# Designing a minibinder for the manganese transport regulator from Chloroflexota

Target sequence: MSFMNMVDKDKLSRATEDYLKSIYELERENSPVSTNALALKMGFAPSSITGMLKKISTNSPTLINYEARKGVVLTNVGQKVALEIIRHHRLIELYLTKALGYSSDKVHEEADRLEHVISEEFEDKIALILGDPKIDPHGEPIPSKDDTIIDKDQ

Starting binder sequence: NITVEESIELFPLYRPAQEQLLSDLINDPESSEEDIKDQIRSMKRAKKYFKKEIKKLKKEEAAAQ

The predicted pose of the binder on its target:
Amino acid sequence: MSFMNMVDKDKLSRATEDYLKSIYELERENSPVSTNALALKMGFAPSSITGMLKKISTNSPTLINYEARKGVVLTNVGQKVALEIIRHHRLIELYLTKALGYSSDKVHEEADRLEHVISEEFEDKIALILGDPKIDPHGEPIPSKDDTIIDKDQ
Amino acid sequence: NITVEESIELFPLYRPAQEQLLSDLINDPESSEEDIKDQIRSMKRAKKYFKKEIKKLKKEEAAAQ
Repeated sequence: MSFMNMVDKDKLSRATEDYLKSIYELERENSPVSTNALALKMGFAPSSITGMLKKISTNSPTLINYEARKGVVLTNVGQKVALEIIRHHRLIELYLTKALGYSSDKVHEEADRLEHVISEEFEDKIALILGDPKIDPHGEPIPSKDDTIIDKDQ
Repeated sequence: NITVEESIELFPLYRPAQEQLLSDLINDPESSEEDIKDQIRSMKRAKKYFKKEIKKLKKEEAAAQ
């Protein structure tokens, strides 16, 4: 079994990662994030949102704090996971535009799919080759590597 | 900007990500057939692009010698 497979054995599902990213983005506007806001953003029925939030809230380590009628917030660990996915997304957008000539119209959808599956080695090499970029092709900030590191002593 | 050489160095790391995405799409019952076809097309496009760029780079290196 490769080193990458050993590192990936605790990997969160794609669906969980999409939820954490969406909660992070909405939390910038209002916190706690309501289930209705999350349903609208993700295009799912509110009952599906509630079911998934209950499932995610059983995760160890704890990624969200969810209370019916109050909404959801990310824990520190949940925020770090969301920031890592956003960093993957924005770095892969730069690779696709600069290396493969993707148009800005098409790059976002491809990056959304790839953000969940790129390796740490690929992420690190993109960042190295591009000079640790701070801004993506759309002018959005790229989270630093340090922003994504989970500090166990916290 | 990224050089052709740098882009080629990244492709061996990019291809496994594309393969993992295709595997995930095939194994996800909510994936459509069109999503799978789109991913296969994306992988073929990337392979064709890098094959062309490697050939172009080799031609330029030969001319410089």

All structures here are computed, and every effect on binding is predicted from those modelled complexes rather than measured.

## Binder helix 2 and the target's Leu100

Trial 1. What happens on swapping the binder's tyrosine 49 to phenylalanine?

Prediction: The variant ranks about the same, and the parent sequence, the best design so far, stays. Tyr49 rests on the target's Leu100 and hydrogen-bonds to the backbone of Ala99. Phenylalanine cannot make that bond but lies against both residues, suggesting that the hydroxyl is dispensable.

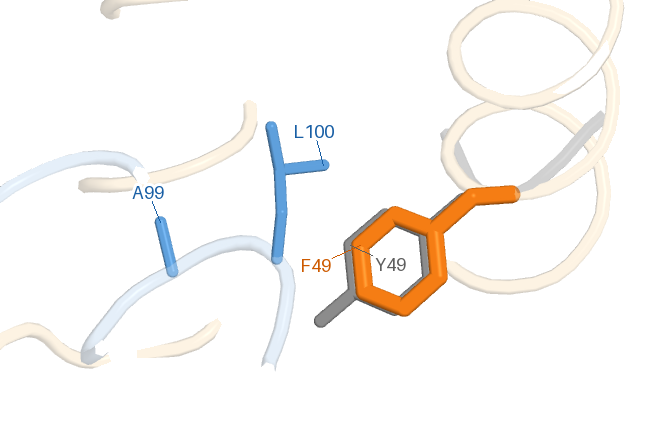
Tyrosine 49 to phenylalanine beside Ala99 and Leu100, with the old side chain gray, the new one orange and target residues blue. Throughout, dashed lines are the polar contacts of just the one model drawn; the text goes by what most predictions agree on, which may be fewer bonds.

## The binder's N-terminal loop and helix 1

Trial 2. How does changing leucine 10 to glutamate, in binder helix 1, affect the design?

Prediction: It ranks far worse. Leu10 nestles among the target's Tyr95, Phe122, Lys125, Ile126 and Ile129, whereas the variant has no reliable placement. Burying a charge in this largely hydrophobic pocket is probably costly, even beside a lysine.

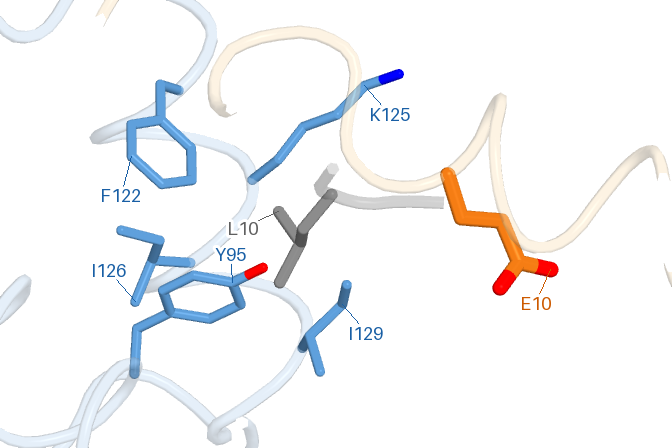
Leucine 10 to glutamate, overlaid on the parent pose, with the target's Tyr95, Phe122, Lys125, Ile126 and Ile129.

Trial 3. What about the binder's leucine 10 to tyrosine?

Prediction: This also ranks far worse, with no trustworthy pose. Tyrosine offers a nonpolar ring, but it is bulkier than leucine and ends in a hydroxyl. The pocket may be selective for shape as well as greasiness.

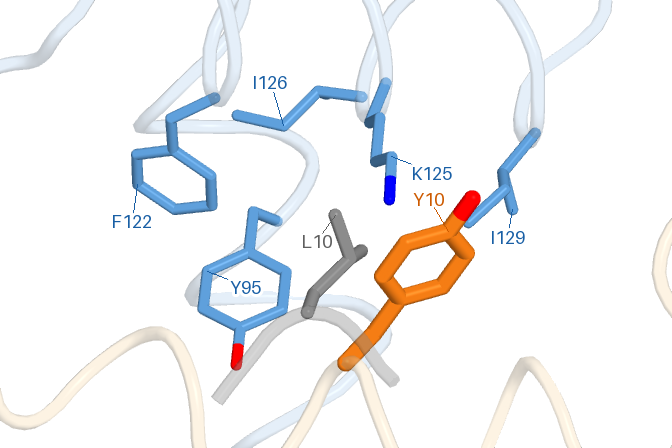
Leucine 10 to tyrosine, overlaid on the parent pose, with the target's Tyr95, Phe122, Lys125, Ile126 and Ile129.

Trial 4. In the binder's opening loop, what follows from isoleucine 2 to tyrosine?

Prediction: The design ranks worse. Ile2 lies against the target's Tyr95, Lys98, Ala99 and Ile129, while the variant's position is uncertain. A compact, branched side chain may fit this patch more easily than a long ring.

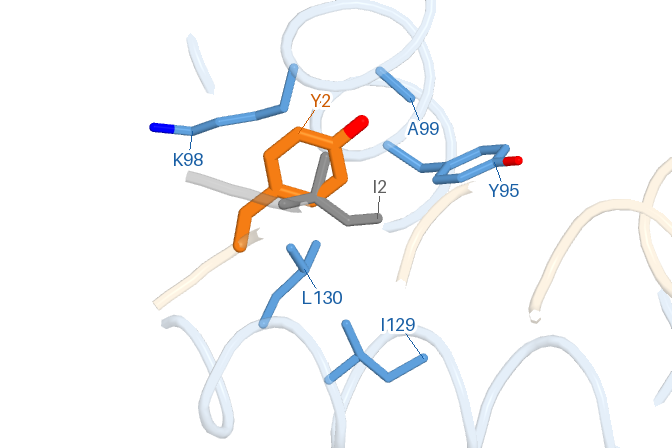
Isoleucine 2 to tyrosine near the target's Tyr95, Lys98, Ala99, Ile129 and Leu130.

Trial 5. Back in binder helix 1, what does phenylalanine 11 to glycine do?

Prediction: It ranks worse and leaves the pose in doubt. Phe11 only grazes the target's Tyr95, so direct contact explains little. Glycine's flexibility may weaken the helix, or the missing ring may have supported the binder's own fold.

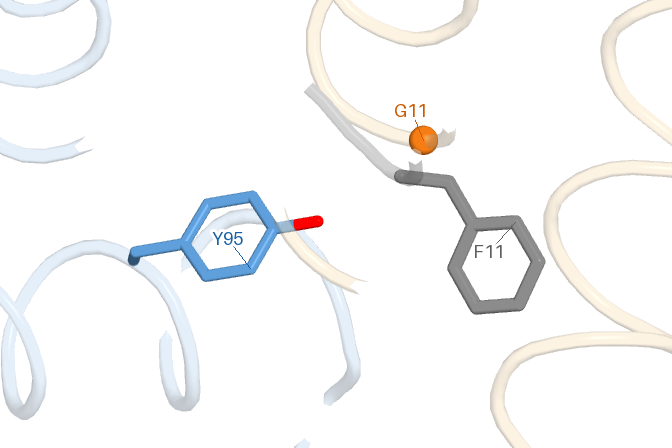
Phenylalanine 11 to glycine beside the target's Tyr95.

Trial 6. How does the binder respond to serine 7 to tyrosine?

Prediction: The swap ranks far worse. Ser7 sits against the target's Ala99, and with tyrosine no dependable complex emerges. Two small side chains let helices approach closely, so a large ring plausibly pushes them apart.

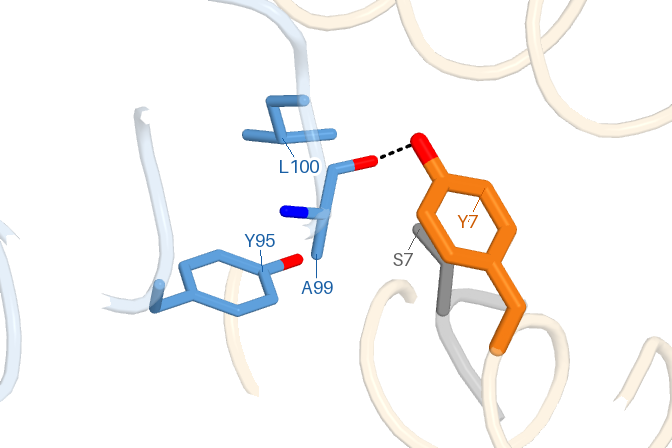
Serine 7 to tyrosine near the target's Tyr95, Ala99 and Leu100.

Trial 7. Where does the binder's leucine 10 to glutamine, an uncharged replacement, land?

Prediction: It ranks far worse, again without a convincing pose, so charge cannot be the whole story. All three replacements bring a polar group and a different shape to the pocket by the target's Phe122, which seems to prefer leucine's purely hydrocarbon side chain.

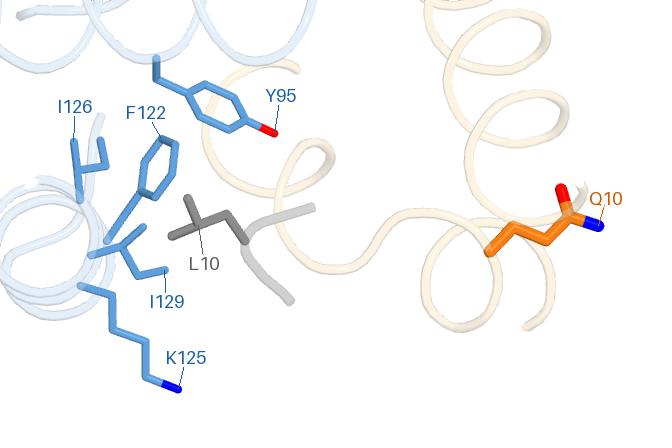
Leucine 10 to glutamine, overlaid on the parent pose, with the target's Tyr95, Phe122, Lys125, Ile126 and Ile129.

Trial 8. One turn along the binder helix, what comes of tyrosine 14 to leucine?

Prediction: The variant ranks worse. Tyr14 spans the target's Tyr95, Leu96, Leu100 and Phe122; leucine keeps only Phe122 and adds Leu114. Other contacts shift too: the binder's Ser7 gains a hydrogen bond to the target's Ala99 backbone, Tyr49 loses its own, and Phe50 leaves the target's Leu100. Leucine probably underfills this broad hydrophobic surface.

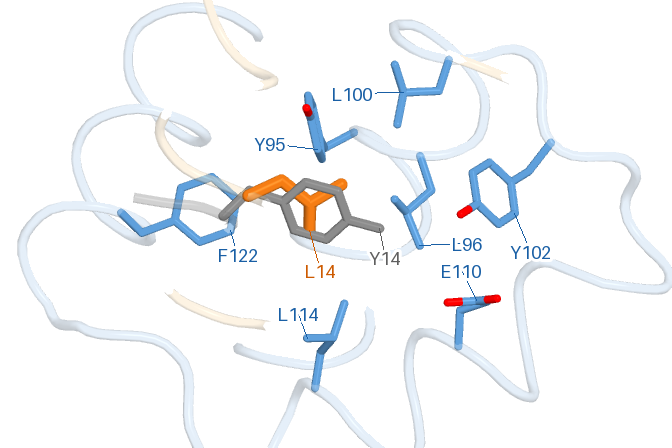
Tyrosine 14 to leucine among target residues including Tyr95, Leu96, Leu100, Leu114 and Phe122.

Trial 9. What if the binder's glutamate 6 to lysine reverses a charge in helix 1?

Prediction: The result ranks far worse, with no settled pose. Glu6 leans on the target's Ile129, a contact that does not explain a preference for charge. Repulsion from the target's Lys125, a turn away from Ile129, is one possibility.

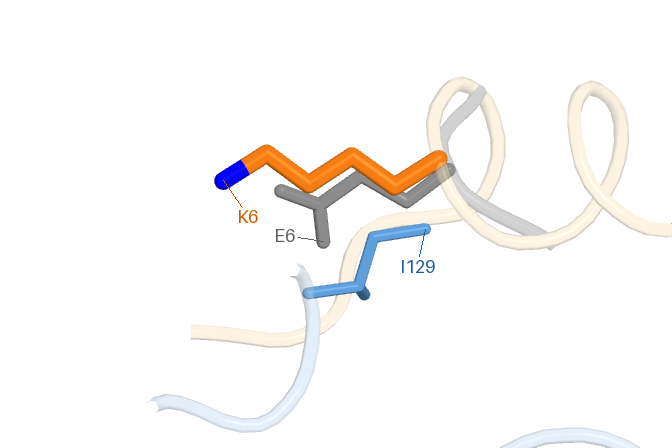
Glutamate 6 to lysine beside the target's Ile129.

## Across the two binder helices

Trial 10. In binder helix 2, what is the effect of glutamine 39 to threonine?

Prediction: It ranks better and becomes the parent sequence. Gln39 skims the target's Glu110, and Thr39 just brushes Arg113. Meanwhile the binder's Asp38 gains a salt bridge to that arginine, and its Ala17 loses contact with the target's Ile118. The shorter side chain may help indirectly, by making room for the charge pair.

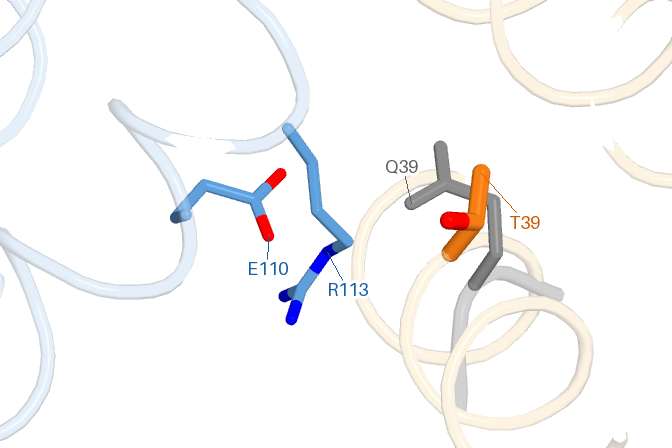
Glutamine 39 to threonine near the target's Glu110 and Arg113.

Trial 11. With Thr39 in place, how does leucine 13 to lysine fare in binder helix 1?

Prediction: The design ranks far worse and cannot be placed with confidence. Leu13 covers the target's Glu121, Phe122 and Lys125. Lysine could in principle pair with Glu121, but it likely gives up hydrophobic cover of Phe122 while bringing a like charge toward Lys125.

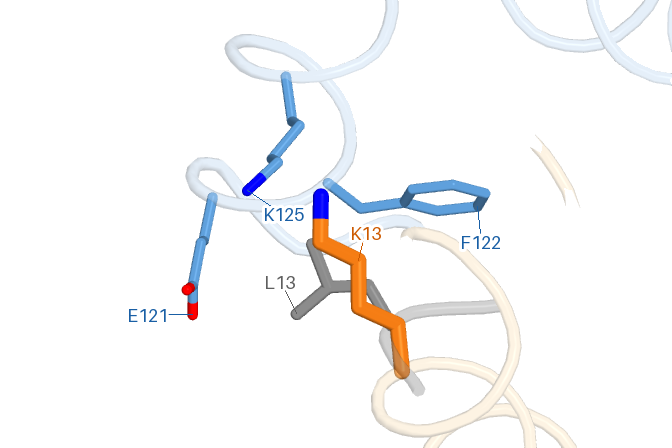
Leucine 13 to lysine, overlaid on the parent pose, with the target's Glu121, Phe122 and Lys125.

Trial 12. Farther along binder helix 2, what does glutamate 53 to arginine change?

Prediction: This swap ranks better and is carried forward. Glu53 has no lasting target contact, whereas Arg53 hydrogen-bonds to the backbone of the target's Lys98 and lies on Leu100. Arginine plausibly suits this helix end, where exposed carbonyls can accept its hydrogen bonds. Elsewhere, the binder's Ala17 and Gln18 gain packing, while Tyr14 loses the target's Leu100 and the Asp38 salt bridge disappears.

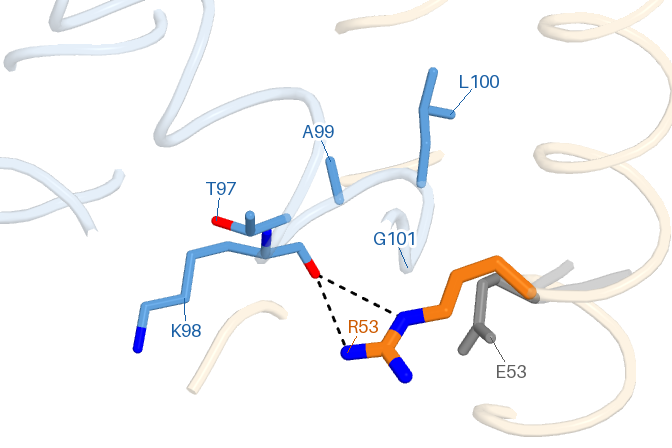
Glutamate 53 to arginine, with the old binder overlaid on the new pose, beside target residues Thr97 to Gly101.

Trial 13. What happens with proline 16 to alanine in binder helix 1?

Prediction: The variant ranks better, so Ala16 joins Thr39 and Arg53 in the parent sequence. Neither proline nor alanine holds a steady target contact here. The binder's Tyr14 regains the target's Leu100, while Leu13 loses Lys125 and Ala17 loses Val117. Proline lacks the backbone NH that helices use for hydrogen bonding, so alanine may give a more regular helix.

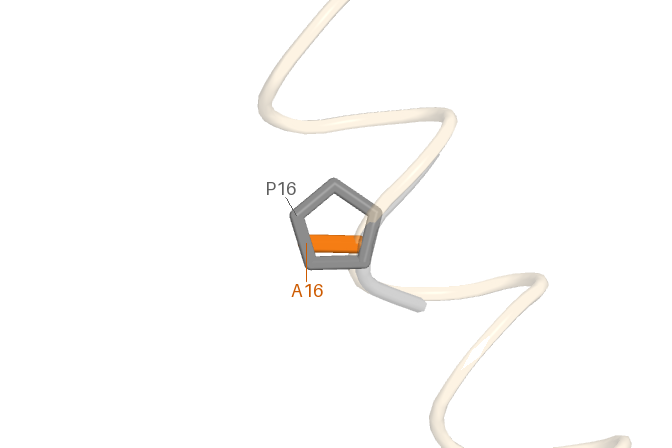
Proline 16 to alanine, with no target residue close enough to be drawn.

## Around the rim of the interface

Trial 14. How does isoleucine 8 to lysine, also in binder helix 1, compare?

Prediction: It ranks about the same and is not kept. Neither side chain makes sustained contact with the target, which probably explains why such different chemistry is tolerated.

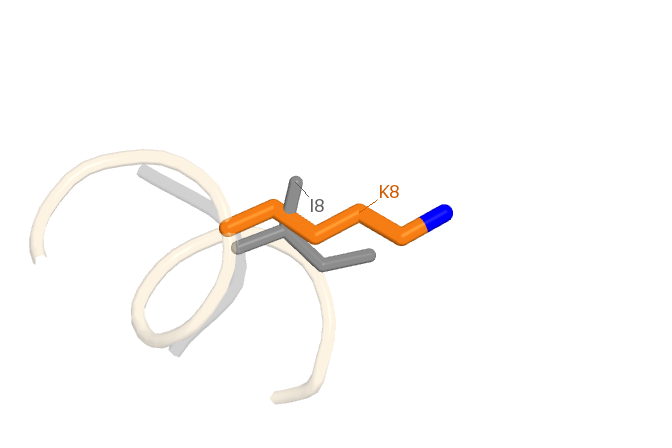
Isoleucine 8 to lysine, with no target residue close enough to be drawn.

Trial 15. What does the binder's leucine 21 to phenylalanine bring?

Prediction: The ranking is essentially unchanged, and leucine stays. Both residues rest on the target's Arg113 and Leu114. The ring also reaches Arg14, but the binder's Tyr14 slips off the target's Leu100, so gain and loss may cancel.

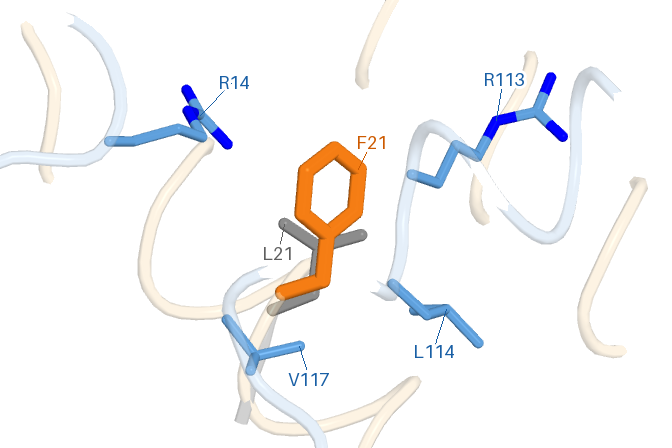
Leucine 21 to phenylalanine with the target's Arg14, Arg113, Leu114 and Val117.

Trial 16. Now that Ala16 is present, what follows from returning the binder's arginine 53 to glutamate?

Prediction: The design ranks worse, so arginine remains. Arg53 bonds to the target's Lys98 backbone and lies across Ala99 and Leu100; glutamate merely grazes Ala99. The binder's Arg45 also loses a salt bridge to the target's Glu110, though helix 1 picks up some packing. This agrees with trial 12 and supports a role for arginine's reach and hydrogen-bond donors.

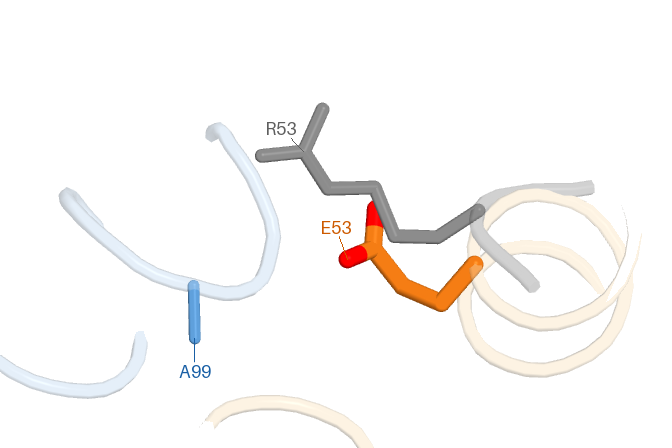
Arginine 53 to glutamate, with the old binder overlaid on the new pose, beside the target's Ala99.

Trial 17. What difference does glutamine 20 to lysine make in binder helix 1?

Prediction: The two rank about level, and the parent sequence is retained. Gln20 lightly touches the target's Val117, and lysine settles more fully against it. That extra contact at the edge appears to add little.

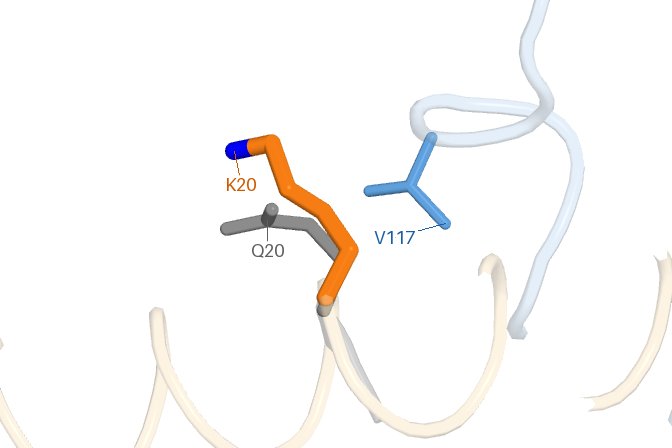
Glutamine 20 to lysine beside the target's Val117.

## What this target wants from a binder

The best design combines glutamine 39 to threonine, glutamate 53 to arginine and proline 16 to alanine. It ranks far better than the start and has a confidently predicted interface.

Final binder sequence: NITVEESIELFPLYRAAQEQLLSDLINDPESSEEDIKDTIRSMKRAKKYFKKRIKKLKKEEAAAQ

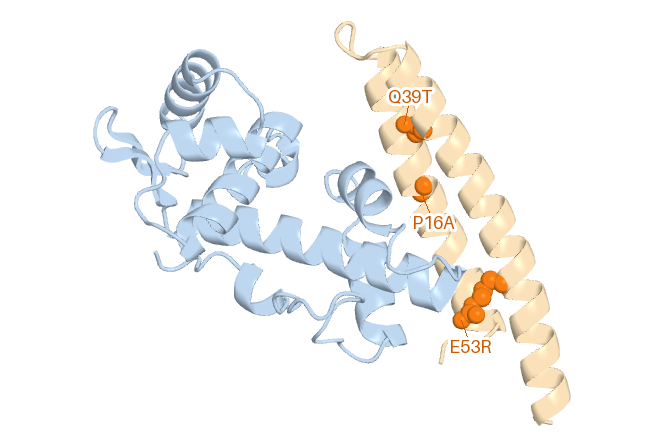
The final complex, with the target pale blue, the binder pale orange and side chains that differ from the start as orange spheres.

The predictions favor a closely fitted hydrophobic face on binder helix 1. Leu10 fills the pocket between the target's Tyr95, Phe122, Ile126 and Ile129, Leu13 covers Phe122, and the broad ring of Tyr14 reaches from there to Leu96 and Leu100. Alongside them, the binder does best with compact Ile2, acidic Glu6, small Ser7, Phe11 and helix-friendly Ala16.

On binder helix 2, the predictions favor a short threonine at 39 and an arginine at 53 that reaches the target's Lys98 backbone. Either aromatic residue tried at 49 serves against the target's Leu100, and binder positions 8, 20 and 21 tolerate the swaps tested.

The modelled complexes argue against polar or bulky replacements for the binder's Leu10, tyrosine at 2 or 7, lysine at 6 or 13, leucine at 14, glutamate at 53, and helix-disrupting residues such as glycine at 11 or proline at 16.